# A minibinder for a bacterial general glycosylation pathway protein

The surface to be covered on this bacterial general glycosylation pathway protein begins at its N-terminal helix, where hydrophobic side chains lie among lysines. It continues over a patch of tryptophans and charged residues. A 90-residue minibinder meets it with its second and fourth helices and its C-terminal tail. Every structure here is computed, and every change in binding is a prediction rather than a measurement.

Target: MLKIYQILFNIKKEKFNRGLPFSECLIDRWERAESLGFGKGSSIYDSAIVLGNVSVGTNTWIGPNTMLDGSGGLKIGSNCSISTGVQIYSHDSIKWSISGGIESYEYAPTIIGDNVYIAPNVIIQKGITIGKGSIIGTNSFVNKNIPEGSKAFGTPAIVQNKQG

Starting binder, the first lead: GAAELLARGLTVDDFMDAAMLQILIARFERKAGESENYAAAYRIAREMHASLANARPLSDDLLARFSRIMEAVMQEEYDSPDNATRRIHN

Structure prediction before any mutation:
């Protein structure tokens, strides 16, 4: 084990009770977000994958092991929580695969409004809009647009009722 | 380069430690003017890197000093008024 890494890991584990992977001991999540052009105060784990054209507003945190697919365009608003393992798509290769490699990939922009909480392991299909102030429950599959201020969960996600 | 450091008798681990120190030095330099802890961390990291660049292993004293200052740096980051997000996700 490398001495510098061992010291940094041990401090995070022993003092802050966090067992973080190698890159999180060296790289600052807020600097990564800035380098990606995300708004002020946003942060992104090193394990998050960012593809294509992705814009993110201010003060949004993007958790570990997430997929942000901006191949068809992806916009995420401000003050959002994109929890661990969330996958947000803006393209797929369905027609390419079933046609034996003949048909093109399909693209559609995906939009996440401001003040949205997306719980862990949610999968969002290409071309979806999630309205501001919405909550998407753990392990949901979102294949339809979600109105503003909604709570939705399930596989597929079903809007329960508007909050408030 | 890596060939130059290996020719000087450094191990692969020493080379990787030197590379990590270079990353940390750049990070700490940006904040050294704003915080005494970051300034001290910057100086200690440079001292450690210089030791490795001169084919000297990192002494226990240097490692202990680095550990103490990094604890202070991380505590400062944890205590920052704008660090509520860091506490949740750090």
């Amino acid at each position: 084990m490398l001495k510098i890494y061992q010291i940094l890991f041990n401090i995070k584990k022993e003092k802050f009770n966090r067992g973080l992977p190698f890159s999180e001991c060296l790289i600052d999540r807020w600097e990564r977000a800035e380098s990606l052009g995300f708004g002020k105060g946003s942060s992104i784990y090193d394990s998050a994958i960012v593809l294509g054209n992705v814009s993110v507003g201010t003060n949004t945190w993007i958790g570990p092991n997430t997929m942000l697919d901006g191949s068809g365009g992806l916009k995420i608003g401000s003050n959002c929580s994109i929890s661990t393992g969330v996958q947000i798509y803006s393209h797929d290769s369905i027609k390419w695969s079933i046609s034996g490699g003949i048909e093109s990939y399909e693209y559609a922009p995906t939009i996440i409004g401001d003040n949205v909480y997306i719980a862990p392991n949610v999968i969002i299909q290409k071309g979806i809009t999630i309205g501001k102030g919405s909550i998407i429950g753990t392990n949901s599959f979102v294949n339809k647009n979600i109105p503003e201020g909604s709570k939705a969960f399930g596989t597929p996600a079903i809007v329960q009722n508007k909050q408030g | 380069g890596a060939a130059e450091l290996l020719a000087r008798g450094l191990t692969v681990d020493d080379f990787m430690d030197a590379a990590m120190l270079q990353i940390l030095i750049a990070r700490f330099e940006r904040k050294a003017g704003e915080s005494e802890n970051y300034a001290a961390a910057y100086r200690i990291a440079r001292e450690m890197h210089a030791s490795l660049a001169n084919a000297r292993p990192l002494s226990d004293d240097l490692l202990a000093r680095f550990s103490r200052i990094m604890e202070a740096v991380m505590q400062e980051e944890y205590d920052s008024p704008d660090n509520a997000t860091r506490r949740i996700h750090n």

1. What happens with p.Asp17Arg, when the binder's Asp17, in helix 2, rests against target Lys3 and Ile4 and hydrogen-bonds to their backbone? The design ranks worse than the start. Arginine only touches Ile4, as binder Leu58 now does. A carboxylate can accept hydrogen bonds from the exposed amides at the start of a helix and arginine cannot, which probably explains the loss.

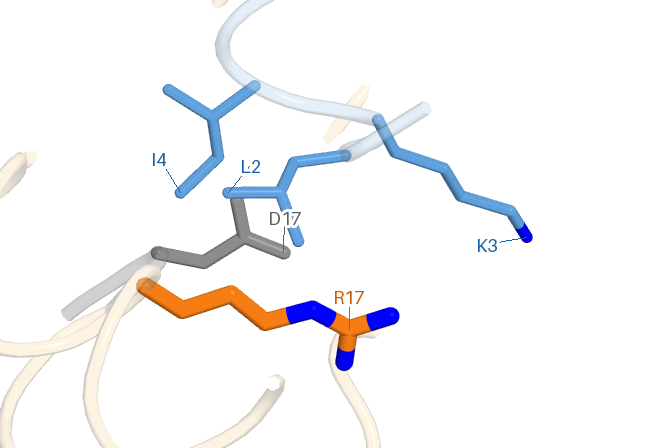
Here p.Asp17Arg is shown beside target Leu2, Lys3 and Ile4, with the old side chain gray, the new one orange and target residues blue. Here and below, any dashes link polar atoms that lie close in one sampled model; the text counts only contacts that most of the models share.

2. Does p.Leu58Asp matter, at a binder loop residue that only grazes target Lys3 and Ile4? It ranks far worse, and no reliable pose emerges. Such faint contacts explain little, though a charge may be unwelcome beside hydrophobic Ile4.

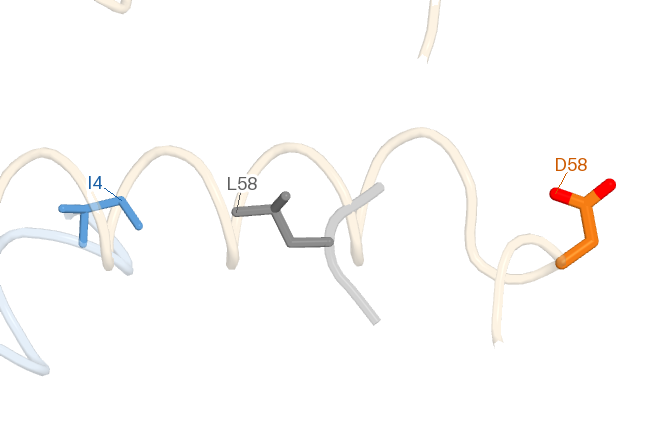
The p.Leu58Asp variant is laid onto the earlier pose, near target Ile4.

3. What of p.Asp13His, p.Phe66Lys and p.Glu71Leu together? Binder Asp13 touches target Leu2; in helix 4, Phe66 covers target Ile4, Ile7 and Leu8, and Glu71 forms a salt bridge with target Lys15. This design is inferior by the score, and its placement is uncertain. Charging a hydrophobic contact and removing a salt bridge could both hurt, but their effects cannot be separated.

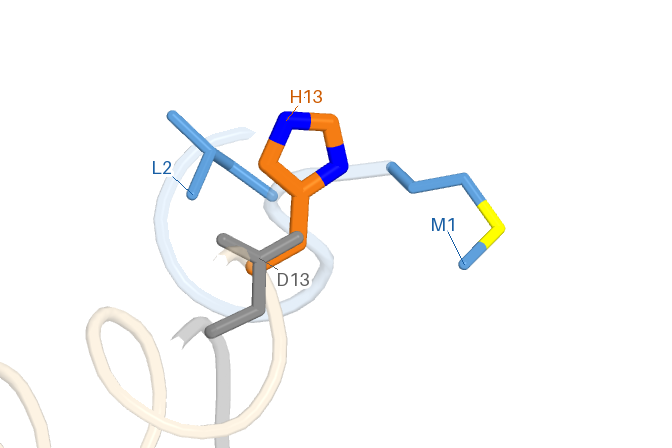
The p.Asp13His substitution appears with target Met1 and Leu2.

4. How do p.Met20Tyr, p.Met70Trp and p.Asn90Gln fare? Binder Met20 lies among target Ile4, Tyr5, Phe22 and Leu26, Met70 touches target Leu8, and the terminal Asn90 hydrogen-bonds to target Lys12. The trio ranks worse. Tyr20 trades Ile4 and Tyr5 for Leu2, Trp70 adds Ile11, and Gln90 moves to Arg18 and Trp30. Rigid rings may fit less well than flexible methionines, though no substitution is tested alone.

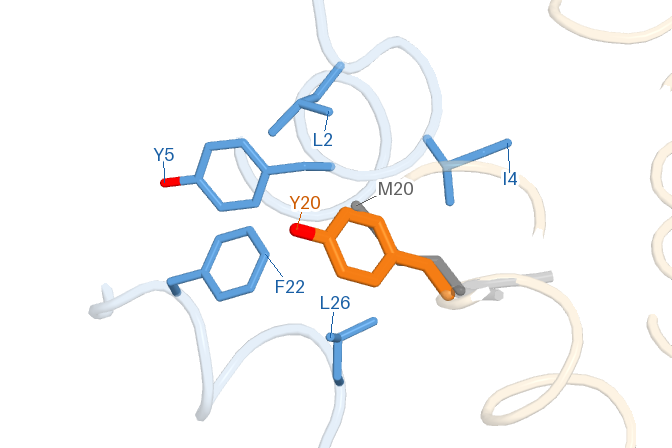
Around p.Met20Tyr are target Leu2, Ile4, Tyr5, Phe22 and Leu26.

5. And p.Asn83Gln with p.Ile88Arg, in the binder's tail? Asn83 has no lasting contact, and Ile88 merely brushes target Arg18. The pair ranks better and becomes the current lead. Gln83 grazes target Trp30, while Arg88 finds no steady partner, so the contacts leave the gain unexplained.

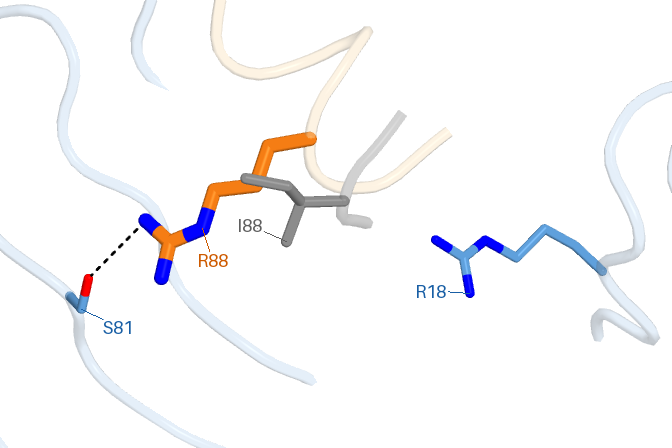
The view of p.Ile88Arg includes target Arg18 and Ser81.

6. What follows from p.Leu63Arg and p.Glu77Gln, in helix 4? Binder Leu63 leans on target Lys3 and Ile7, while Glu77 sits near the like charge of target Asp28. The ranking is about the same, so the lead stays. Arg63 keeps only Ile7, Gln77 meets Trp30, and binder Lys31 shifts its salt bridge from target Glu31 to Glu34. Relieved repulsion may offset lost packing.

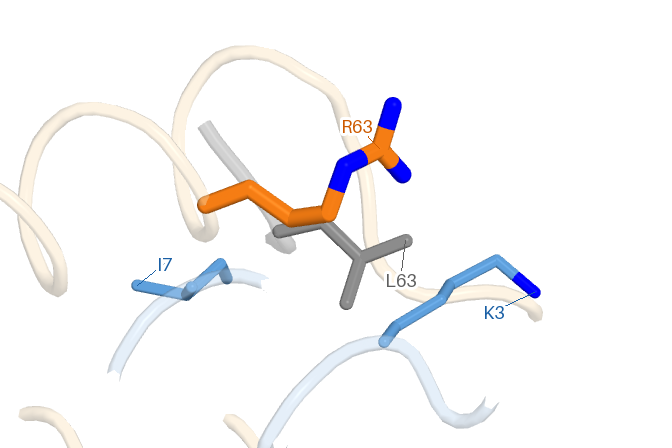
Target Lys3 and Ile7 accompany p.Leu63Arg.

7. How does p.Asp17Leu compare, where the aspartate touches target Leu2, Lys3 and Ile4 and bonds to the backbone of the last two? It is far inferior by the score, with no dependable pose. Leucine is similar in shape but cannot accept hydrogen bonds, suggesting that those bonds matter more than packing here.

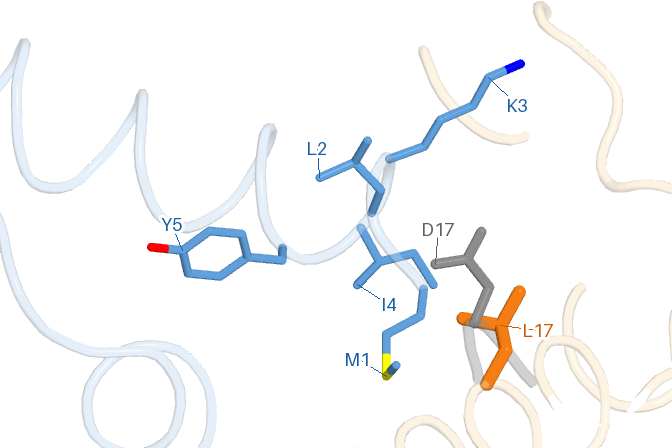
The p.Asp17Leu substitution is drawn with target residues Met1 through Tyr5.

8. What does p.Ala84Pro do, at a tail position with no steady target contact? The ranking hardly moves, and the lead is kept. Proline makes no lasting contact either, and the loop apparently tolerates its stiffness.

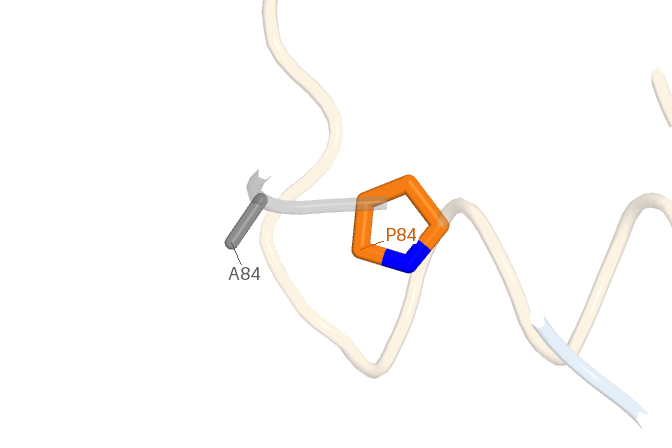
For p.Ala84Pro, the old binder is laid onto the new pose, with no target residue near enough to draw.

9. Where do p.Leu21Val, p.Lys31Gln and p.Thr85Pro take us? Binder Leu21 touches target Ile4, Lys31 pairs with target Glu31, and Thr85 hydrogen-bonds to target Trp30 and the Gly41 backbone. The result ranks far worse. Val21 retains Ile4, joined by binder Met48 and Leu58, but Gln31 scarcely reaches Glu31 and Pro85 rests on Trp61. The lost polar contacts are plausible causes, although the blame cannot be divided.

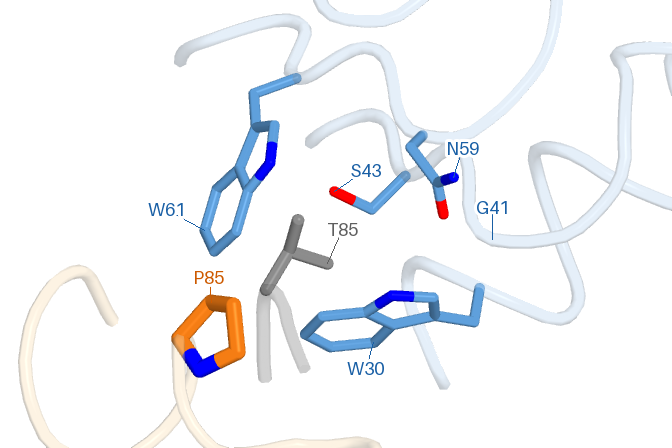
Target Trp30, Gly41, Ser43, Asn59 and Trp61 surround p.Thr85Pro.

10. Will p.Ala50Asp register, given that binder Ala50, in helix 3, has no steady hold on the target? The design ranks far worse and cannot be placed with confidence. Interface contacts offer no explanation; perhaps the charge disturbs the binder's own fold.

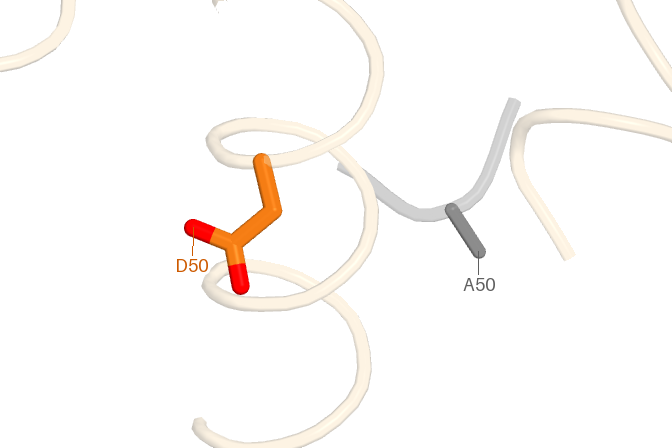
The p.Ala50Asp variant is laid onto the earlier pose, with no target residue within drawing range.

11. What about p.Asp17Ile, p.Lys31Tyr and p.Tyr78Ile? Binder Asp17 holds the backbone of target Lys3 and Ile4, Lys31 pairs with target Glu31, and Tyr78 lies against target Phe16. By the score this is far inferior, and no convincing pose appears. Losing Asp17 might suffice, judging from design 7, but the other substitutions may contribute.

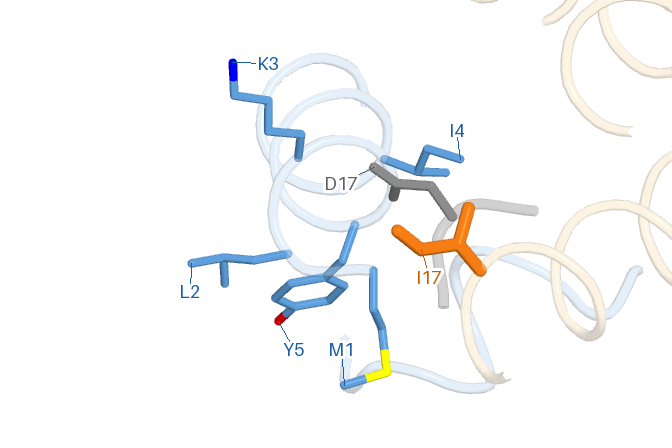
Beside p.Asp17Ile lie target residues Met1 through Tyr5.

12. What comes of p.Phe15Leu in helix 2, with p.Ser59Thr and p.Ala84Pro in loops, when none of these binder positions steadily touches the target? The combination ranks better, and all three enter the current lead. The new residues also stay clear of the target, so any benefit is presumably indirect. Since p.Ala84Pro alone was neutral, one or both of its companions are probably needed.

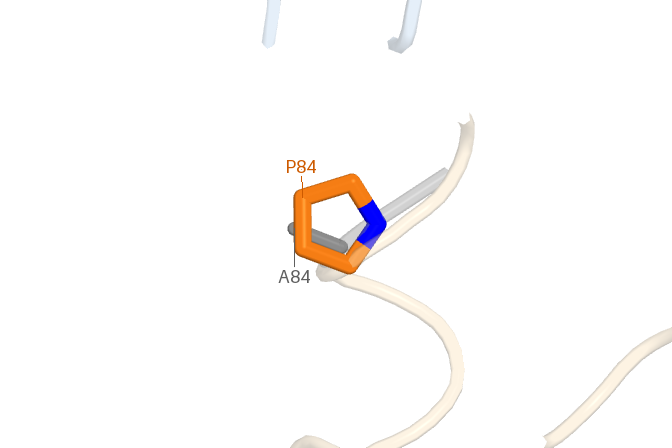
This close-up of p.Ala84Pro has no target residue close enough to show.

13. What does p.Thr85Pro do by itself, where the current lead's threonine hydrogen-bonds to target Trp30? It ranks worse. Proline has no steady contact. Elsewhere, binder Leu24 loses target Leu8 and binder Gln75 loses target Lys15, though binder Lys31 gains target Asp28. Removing the hydroxyl and restricting the backbone likely unsettle the tail and shift the fit.

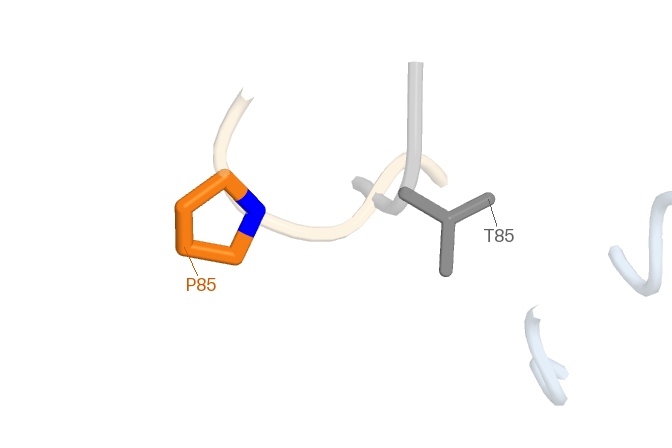
With the old binder laid onto the new pose, p.Thr85Pro has no target residue near enough to draw.

14. How about p.Asp17Ser with p.Leu58Val? Binder Asp17 still bonds to the backbone of target Lys3 and Ile4, and Leu58 skims Ile4. The design is inferior by the score. Ser17 only brushes Leu2 and Ile4, and Val58 loses contact, while binder Met48 reaches Ile4. Serine may be too short to replace the carboxylate, though valine could share the cost.

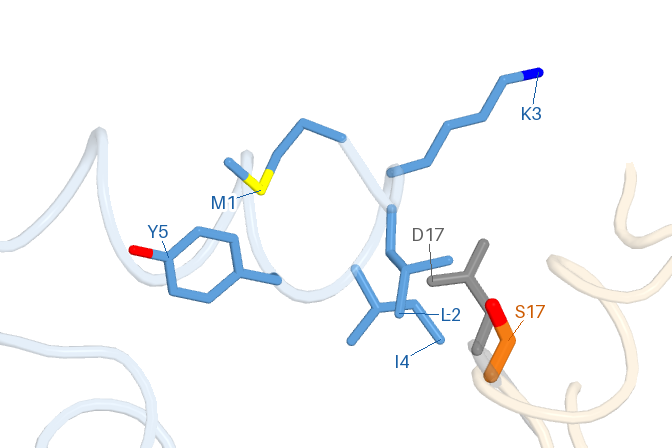
Target residues Met1 through Tyr5 frame p.Asp17Ser.

15. Is anything changed by p.Ala45Thr, at a helix 3 position without steady target contact? This design ranks better and takes over as the current lead. Thr45 makes no lasting contact, and binder Arg27 even loses a hydrogen bond to the backbone of target Leu26. The contacts do not account for the improvement.

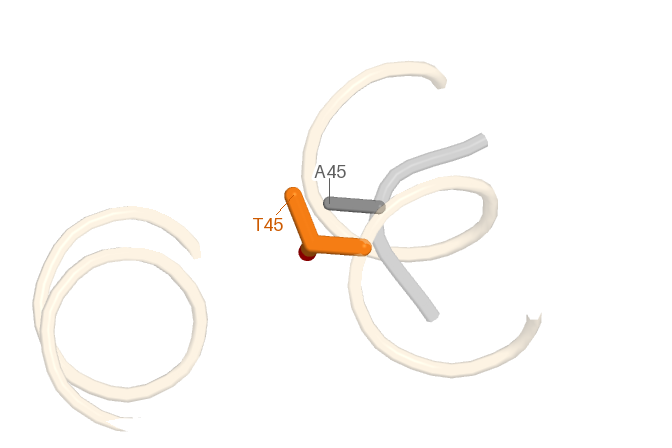
The p.Ala45Thr substitution is shown with no target residue in drawing range.

16. What results from p.Phe66Arg, p.Arg88Thr and p.Asn90Pro? Binder Phe66 covers target Ile4, Ile7 and Leu8, and Arg88 now bonds to the backbone of target Asn59. Asn90 touches target Trp61 and makes backbone hydrogen bonds with Arg18 and Tyr45. The set ranks far worse. Arg66 only grazes Ile4 and Ile7, Thr88 loses contact, and Pro90 exchanges Arg18 for Arg29. As in design 3, a charge at position 66 probably suits the hydrophobic patch poorly, but neither design isolates it.

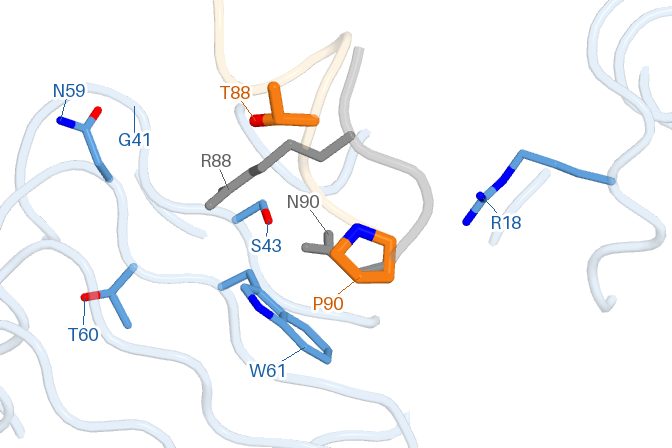
Both p.Asn90Pro and p.Arg88Thr appear with target Arg18, Gly41, Ser43, Asn59, Thr60 and Trp61.

Design 15 is the best overall, ranking far better than the start, with a confidently predicted interface. It carries p.Phe15Leu, p.Ala45Thr, p.Ser59Thr, p.Asn83Gln, p.Ala84Pro and p.Ile88Arg.

Final binder: GAAELLARGLTVDDLMDAAMLQILIARFERKAGESENYAAAYRITREMHASLANARPLTDDLLARFSRIMEAVMQEEYDSPDQPTRRRHN

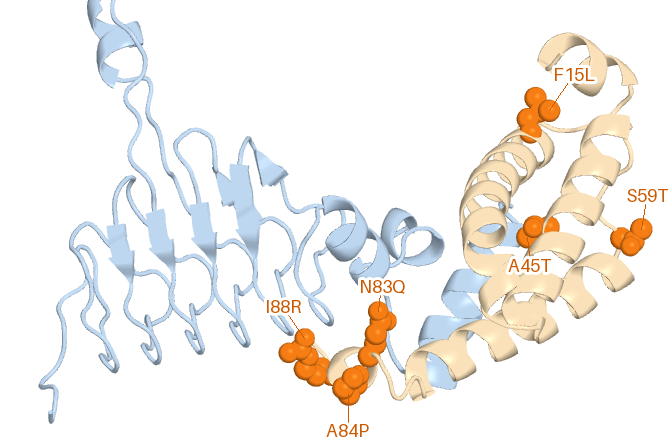
The whole final complex shows the target in pale blue, the binder in pale orange and side chains that differ from the start as orange spheres.

So what does this target want? The predictions most clearly favor aspartate at binder position 17, accepting hydrogen bonds from the backbone of target Lys3 and Ile4. The favored designs also keep hydrophobic side chains at binder Met20, Leu21, Leu24, Phe66, Met70, Met74 and Tyr78, covering the face that includes target Ile4, Leu8, Phe16 and Leu26. Around it, binder Glu71 pairs with target Lys15, while binder Arg27, Lys31 and Arg86 meet the acidic target Asp28 and Glu31. In the tail, binder Thr85 offers a hydroxyl to target Trp30.

The predictions argue against replacing Asp17, against proline at binder position 85 and aspartate at 50 or 58, and, less certainly, against a positive charge at 66. The computed gains come from positions with little initial target contact, so they favor preserving the central interface while varying the binder around it.